Reading the interface of a minibinder and a CARD domain-containing protein

The starting design was an 85-residue helical minibinder, set against a CARD domain-containing protein from Ignisphaera aggregans. All structures and binding effects described here were computed with a model, not measured.

Target sequence: MVKRKRDRLSILFDILKALSEEPQNPTKLAVLVNMPYDRLKKILDELVEKGLLQYEEQGRVRIYSLSKDGCKVYEELRRVRKVLQDYGLLD

Starting design: QEPSEEEKREVLARLFRHYYRLFRRSRRRNGRRSRAARYAFVRFLLIFEIAVDFDEDFLKELAREEGDEDALEDYYDYRRFFINA

The predicted pose of the binder on its target:
């Protein structure tokens, strides 16, 4: 069975979902979302710049979490995905 | 119970119109490159991606009804701007 290529929106949702469950360092996050570290780092920097994520430095490690705006965006995306799934428009 | 093709089109059209209008309003009020417009676009992007996979011709008709070139052009511009990395 041929699997569809993961697009950037699916990647965004996976990152937001993982961080909605708990704050994460980027190494563990890369494993959780099955993405190369270098690619993930660029996306995380972009999401922080856009205000969806925030981070706290704990020693030499950044711990990422959803910002207030990021939580709102995630909640709305989750609801939209649920409606689409209920109508068979999304797996 | 699986929805008919027409029911799927109806739901998709409703979501597309709702989120495109929110995005367009935010862009107009806050500016094309504002954080508010980008946040509104993320929700619209999901609907757009699903619509393309479901029925591209149907999506083109929806875009024409909402403002023709604006909806499709906004999608490509913001997709490139927001998630191009």

The binder sat mainly on its first two helices. Helix 2 laid Val42, Leu46, Ile47 and Ile50 along a hydrophobic strip that included the target's Val73, Leu77, Val80 and Leu84, and its Arg35 formed a salt bridge with the target's Asp69. Helix 1 covered the target's Val80, Leu84, Tyr87 and Leu89. Each trial edited the best binder so far, called the parent sequence, and was compared with it.

Trial 1 introduced R38I, V42T and L46Y, and the complex showed about the same predicted binding. All three sites lay in helix 2. The binder's Ile38 touched the target's Lys50 as arginine had, while Thr42 kept the target's Val73 but lost Leu77. The binder's Tyr46 gave up the target's Val80 and added a hydrogen bond to Arg81. Gains and losses may have cancelled, and the parent sequence stayed.

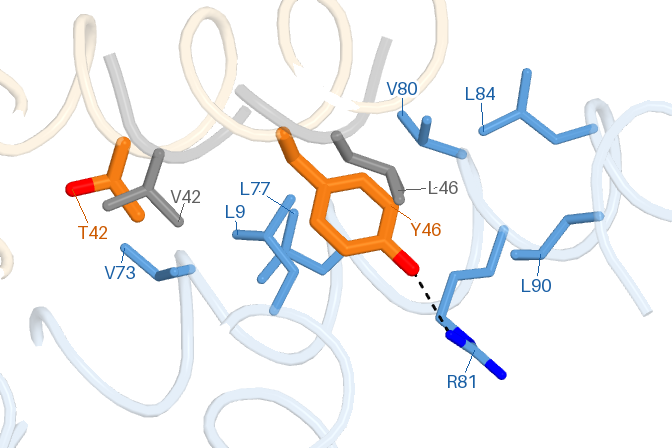
L46Y and V42T are shown near the target's Val73, Leu77 and Arg81, with old side chains gray, new ones orange and target residues blue. Each close-up shows one of several predicted models, with close polar atoms joined by dashes; the description keeps to bonds found in a majority of the models.

In trial 2, the binder with R43V and L46Y was predicted to outbind the parent sequence. Its Val43, like the arginine before, lay against the target's Glu76, which the binder's Tyr19 now reached too. Tyr46 left the target's Val80 and Leu84, kept Leu9 and Leu77, and again hydrogen-bonded to Arg81. Tyrosine plausibly suited a site mixing hydrocarbon with a polar partner, although neither edit was tested alone. Both were carried forward.

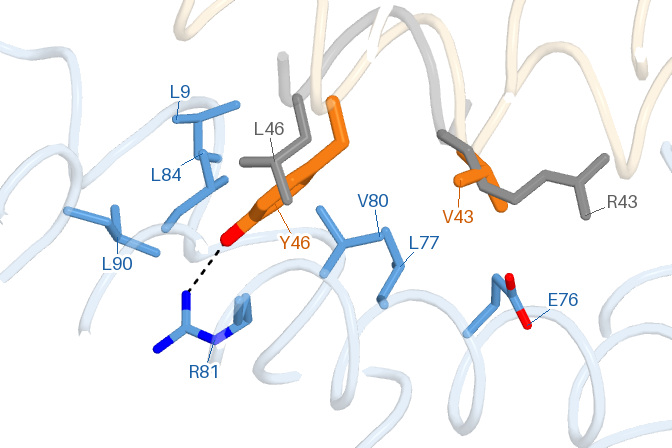
L46Y and R43V are shown with the target's Leu9, Glu76, Leu77 and Arg81.

For trial 3, with I50V, F82Y and I83S, the predicted verdict was an equivalent binder. In helix 2, Val50 kept the target's Leu84 and added Leu89. Tyr82 in helix 4 and Ser83 just beyond it both reached the target's Arg8, and Tyr82 made a backbone hydrogen bond to the target's Arg39. These new contacts brought no clear benefit, and the edits were dropped.

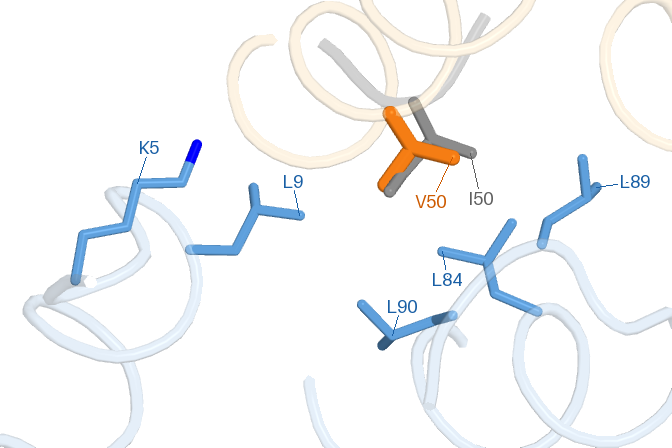
I50V is shown with the target's Leu84, Leu89 and Leu90.

Following E2W, K8Y and Y46N in trial 4, the binder was expected to bind far less tightly. The model could not place it reliably, so new contacts were unknown. The binder's Glu2 had made no steady contact, and its Lys8 had leaned on the target's Leu89. Asparagine at position 46 probably could not replace the ring that had covered the target's Leu9 and Leu77. The parent sequence stayed.

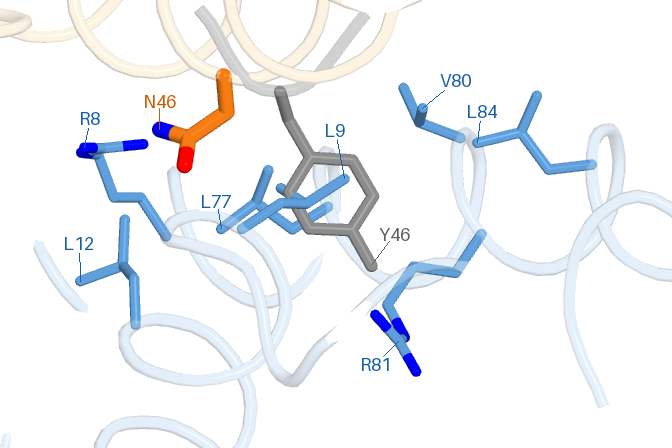
Y46N is shown with the target's Leu9, Leu77 and Arg81.

With K8W, I50Q and F82Y in trial 5, the predicted grip was far worse, and again no dependable pose emerged. F82Y had appeared in trial 3 without such damage, which cast suspicion on the other edits. Gln50 put a polar amide where isoleucine had met the target's Leu84, and Trp8 may have been too bulky beside the target's Leu89. None was kept.

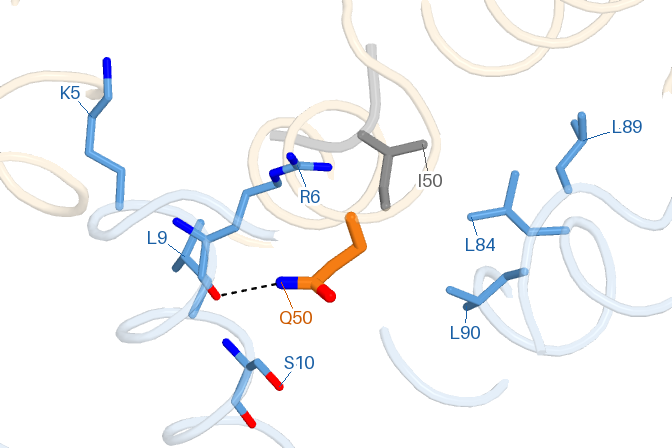
I50Q is shown with the target's Leu9, Leu84 and Leu89.

In trial 6, the modelled grip of the F48M and E49G variant tightened. Position 48 in helix 2 had no steady target contact before or after. Gly49 lost glutamate's contact with the target's Leu9, while the binder's Leu15 gained the target's Val80. Removing a charge from beside a leucine may have helped, but the contacts did not settle the cause. Both edits joined the parent sequence.

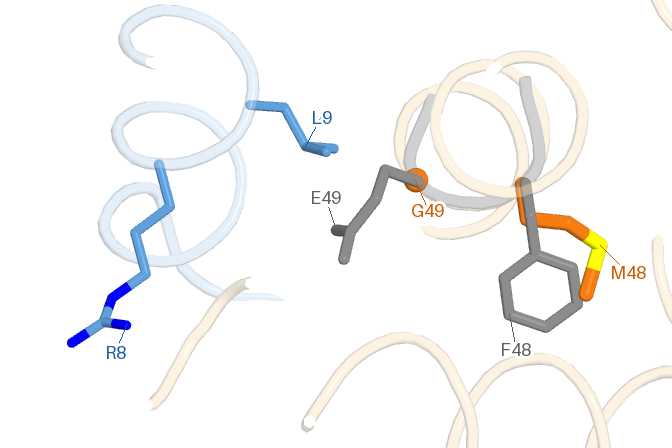
E49G and F48M are shown with the target's Arg8 and Leu9.

Following E69P and I83S in trial 7, the complex showed impaired predicted binding. The binder's Ser83 only grazed the target's Arg8, against which isoleucine had rested. The binder's position 69 made no steady contact either way, but proline lacks a backbone amide hydrogen and could have disturbed helix 4. Both edits were discarded.

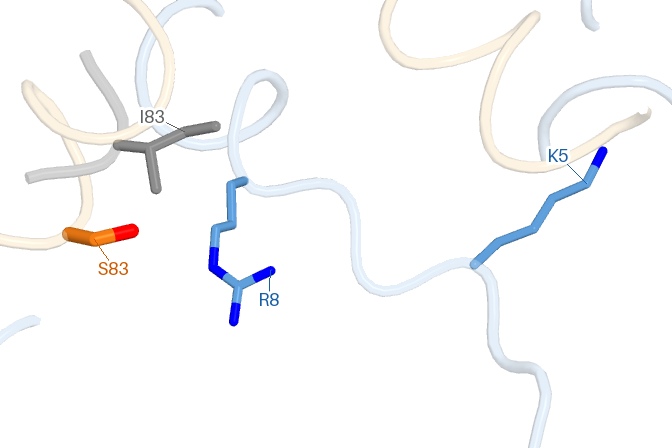
I83S is shown with the target's Lys5 and Arg8.

In trial 8, the binder with R35A, V42D and F81V was predicted to underperform the parent sequence. Its Ala35 could not keep the salt bridge to the target's Asp69, and its Val81 lost phenylalanine's contact with the target's Glu46. The binder's Asp42 traded the target's Val73 for a salt bridge with Lys50. That new ion pair apparently did not repay the losses, and the edits were dropped.

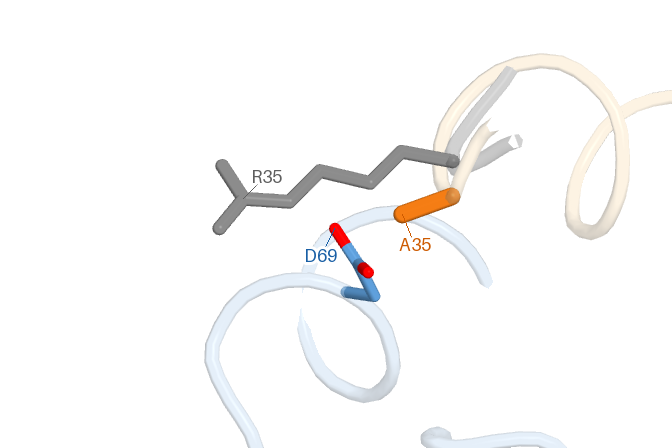
R35A is shown with the target's Asp69.

For trial 9, with R14F, Y19F and R79Q, the predicted verdict was a greatly impaired binder, which the model could not seat with confidence. In helix 1, Arg14 had only brushed the target's Val83, but Tyr19 had hydrogen-bonded to the target's Glu76 through a hydroxyl that phenylalanine lacks. Losing that bond was a plausible cause. Replacing the binder's Arg79 removed a positive charge that had sat near the target's Lys5, yet any relief was insufficient. The parent sequence stayed.

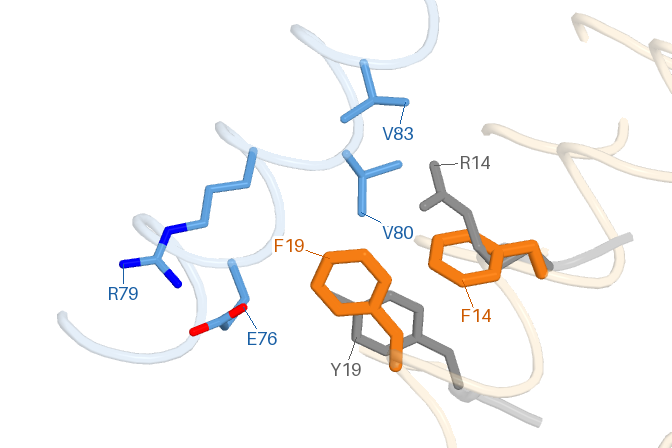
Y19F and R14F are shown with the target's Glu76, Val80 and Val83.

Following R33Q, Y46E and F81L in trial 10, the binder was expected to bind less tightly. Its Gln33 remained off the interface, and Leu81 kept the target's Glu46. The binder's own Glu46 formed a salt bridge with the target's Arg8 but abandoned Leu77 and Arg81. The pose shifted, and the binder's Arg35 and Arg38 lost their salt bridges to the target's Asp69. A charge seemed a poor substitute for the ring, and nothing was kept.

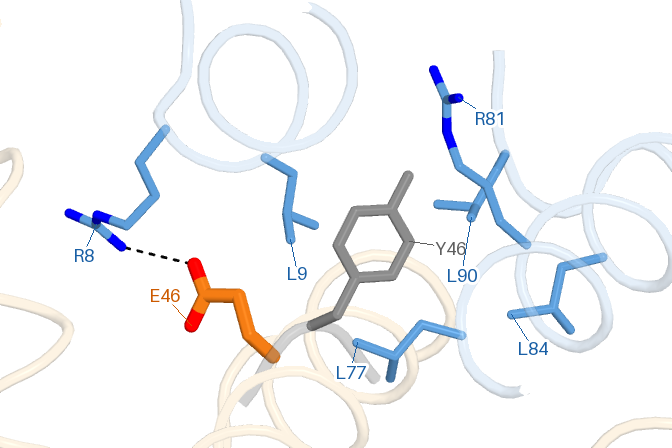
Y46E is shown with the target's Arg8, Leu9, Leu77 and Arg81.

With V11A, L15E and Y46I in trial 11, the predicted grip was far worse, and the pose was too uncertain to read. Ala11 shortened the side chain that had met the target's Tyr87, and Glu15 brought charge to a position facing the target's Val80 and Leu84. Ile46 could not supply tyrosine's hydrogen bond to the target's Arg81. Any of these could have contributed, and all were discarded.

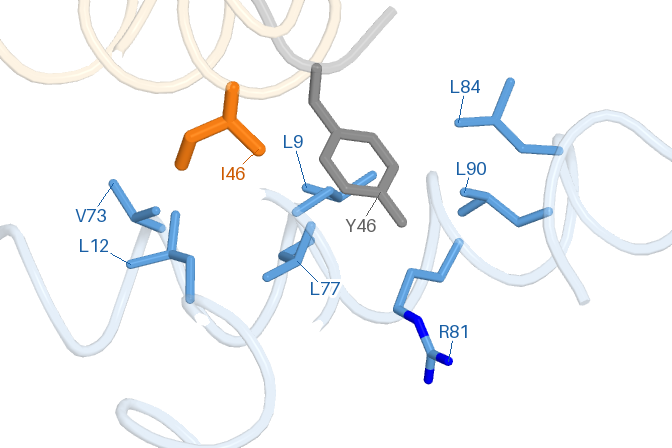
Y46I is shown with the target's Leu9, Leu77, Arg81 and Leu84.

In trial 12, the modelled grip of the Y39A, I50V and Y78F variant tightened. The binder's Ala39 kept the target's Lys72 and Val73 but released Glu76, while the binder's Val43 gained the target's Glu76 and Val80. Val50 again added the target's Leu89. In helix 4, Phe78 reached the target's Leu9, where tyrosine had made no steady contact. Smaller, less polar side chains may have let the surfaces nestle together. All three were carried forward.

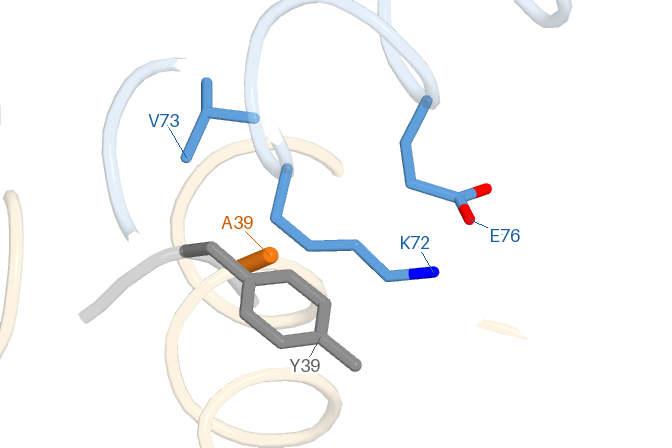
Y39A is shown with the target's Lys72, Val73 and Glu76.

Following F54L, F78Y and F82W in trial 13, the complex showed impaired predicted binding. The binder's Leu54 scarcely reached the target's Leu89, and restoring Tyr78 removed the contact with the target's Leu9, consistent with a preference for phenylalanine. Trp82 kept the target's Leu12 but exchanged Glu46 and Lys50 for Arg8 and Leu47. The parent sequence stayed.

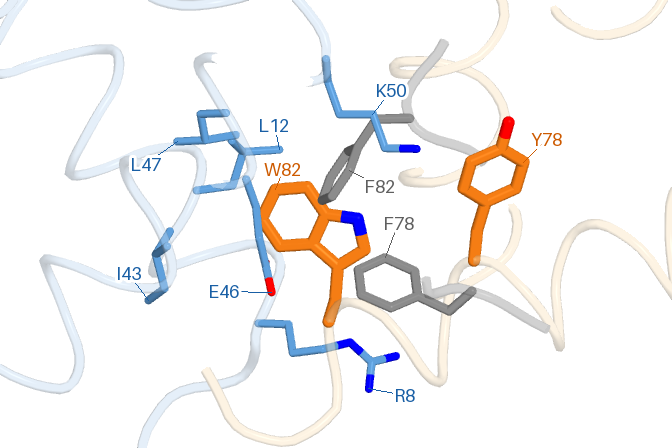
F82W and F78Y are shown with the target's Arg8, Leu12 and Leu47, with the old binder laid onto the new pose.

In trial 14, the binder with R79W, I83S and N84D was predicted to outbind the parent sequence. None of the old residues had made steady contact. Trp79 in helix 4 now spread across the target's Arg8, Leu9 and Leu12, while the binder's Ser83 and Asp84 only skimmed the target's Arg39 and Lys5, respectively. The pose shifted, costing the binder's Arg35 its salt bridge to the target's Asp69. The indole, well suited to leucines and an arginine's flat face, was the likeliest contributor, though it was not isolated. All three were kept.

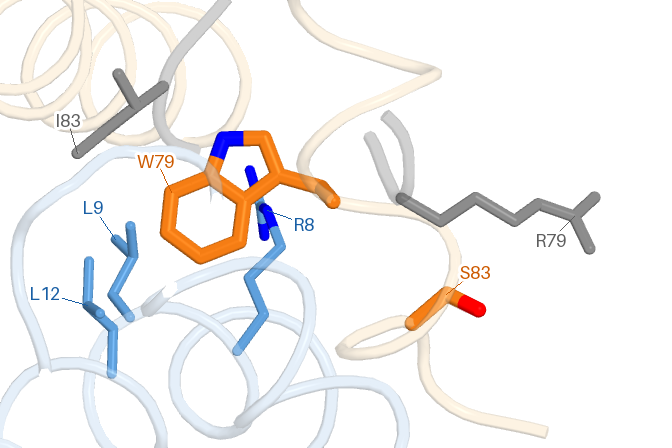
R79W and I83S are shown with the target's Arg8, Leu9 and Leu12, with the old binder laid onto the new pose.

For trial 15, with F54R and Y75F, the predicted verdict was a greatly impaired binder. Its Arg54 still touched the target's Leu89 but offered a charged side chain in place of a nonpolar ring. Phe75 in helix 4 lost tyrosine's hydrogen bond to the target's Arg8, and the binder's Ala39 and Val42 lost the target's Lys50. Either edit could have been responsible, and neither was kept.

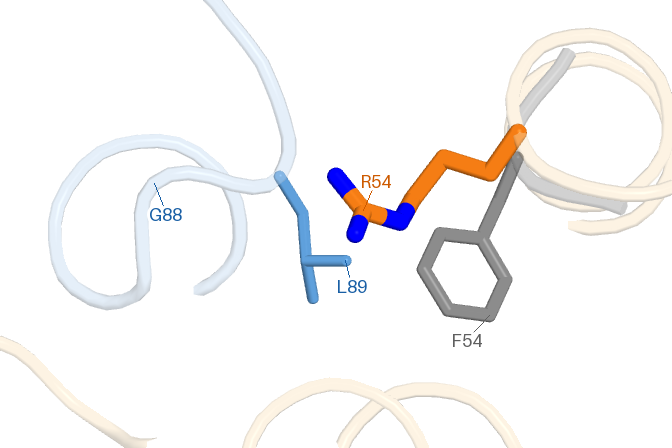
F54R is shown with the target's Gly88 and Leu89.

Following R25E, R38I and V42T in trial 16, the binder was expected to bind more tightly. Its Glu25 stayed off the interface. Ile38 kept the target's Lys50 but lost a hydrogen bond to the backbone of the target's Glu49, and Thr42 kept the target's Leu52 while trading Lys50 for Val73. The binder's Asp55 and Asp77 gained salt bridges with the target's Arg8 and Lys50, respectively. R38I and V42T had brought no net gain in trial 1, so the altered surroundings or R25E may have made the difference. All three were carried forward.

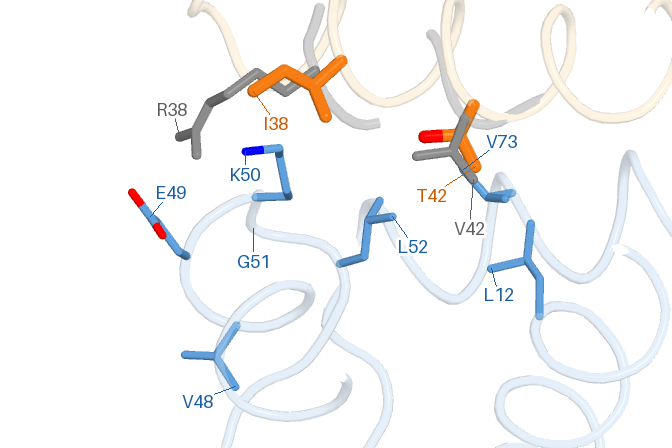
V42T and R38I are shown with the target's Lys50, Leu52 and Val73.

With V52E, E69P and F82I in trial 17, the predicted grip was far worse. The binder's positions 52 and 69 made no steady contacts. Its Ile82 kept the target's Arg8 and Arg39 but lost Ile11, Leu12 and Ile43, and its Asp55 lost the salt bridge to the target's Arg8. Poorer filling of that hydrophobic patch was a likely cause, although proline, also present in trial 7, may have shared the blame. The edits were dropped.

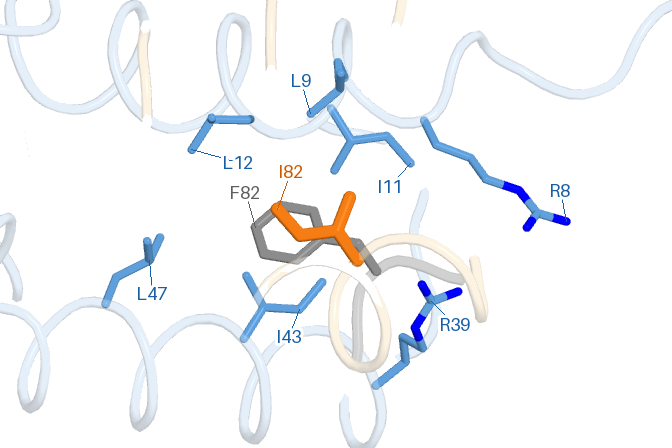
F82I is shown with the target's Ile11, Leu12 and Ile43.

The best design overall came from trial 16. It had a confidently modelled interface and was predicted to bind far better than the starting design.

Final design: QEPSEEEKREVLARLFRHYYRLFRESRRRNGRRSRAAIAAFTVFLYIMGVAVDFDEDFLKELAREEGDEDALEDYYDFWRFFSDA

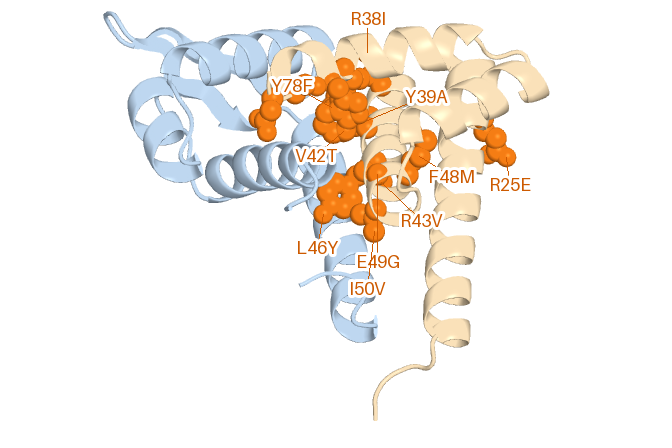
The final complex is shown with the target pale blue, the binder pale orange and side chains that differ from the start as orange spheres.

For this target, the predictions favored covering two hydrophobic areas, though grouped edits left each individual preference an inference. Along the target's strip from Val73 to Leu89, they favored nonpolar side chains at binder positions 11, 15, 43, 47 and 50, with compact residues at 39 and 42. The binder's Tyr46 combined contact with the target's Leu9 and Leu77 with a hydrogen bond to Arg81. Around the target's Leu9, Ile11, Leu12 and Ile43, the predictions favored the binder's aromatic Phe78, Trp79 and Phe82.

Polar groups were favored where they had partners: the binder's Tyr19 with the target's Glu76, its Tyr75 and Asp55 with the target's Arg8, and its Asp77 with the target's Lys50. The predictions went against variants that removed those tyrosine hydroxyls, put charged or polar residues at binder positions 15, 50 or 54, replaced the rings at 46 or 82 with nonaromatic side chains, enlarged Lys8 to an aromatic, or placed proline in helix 4.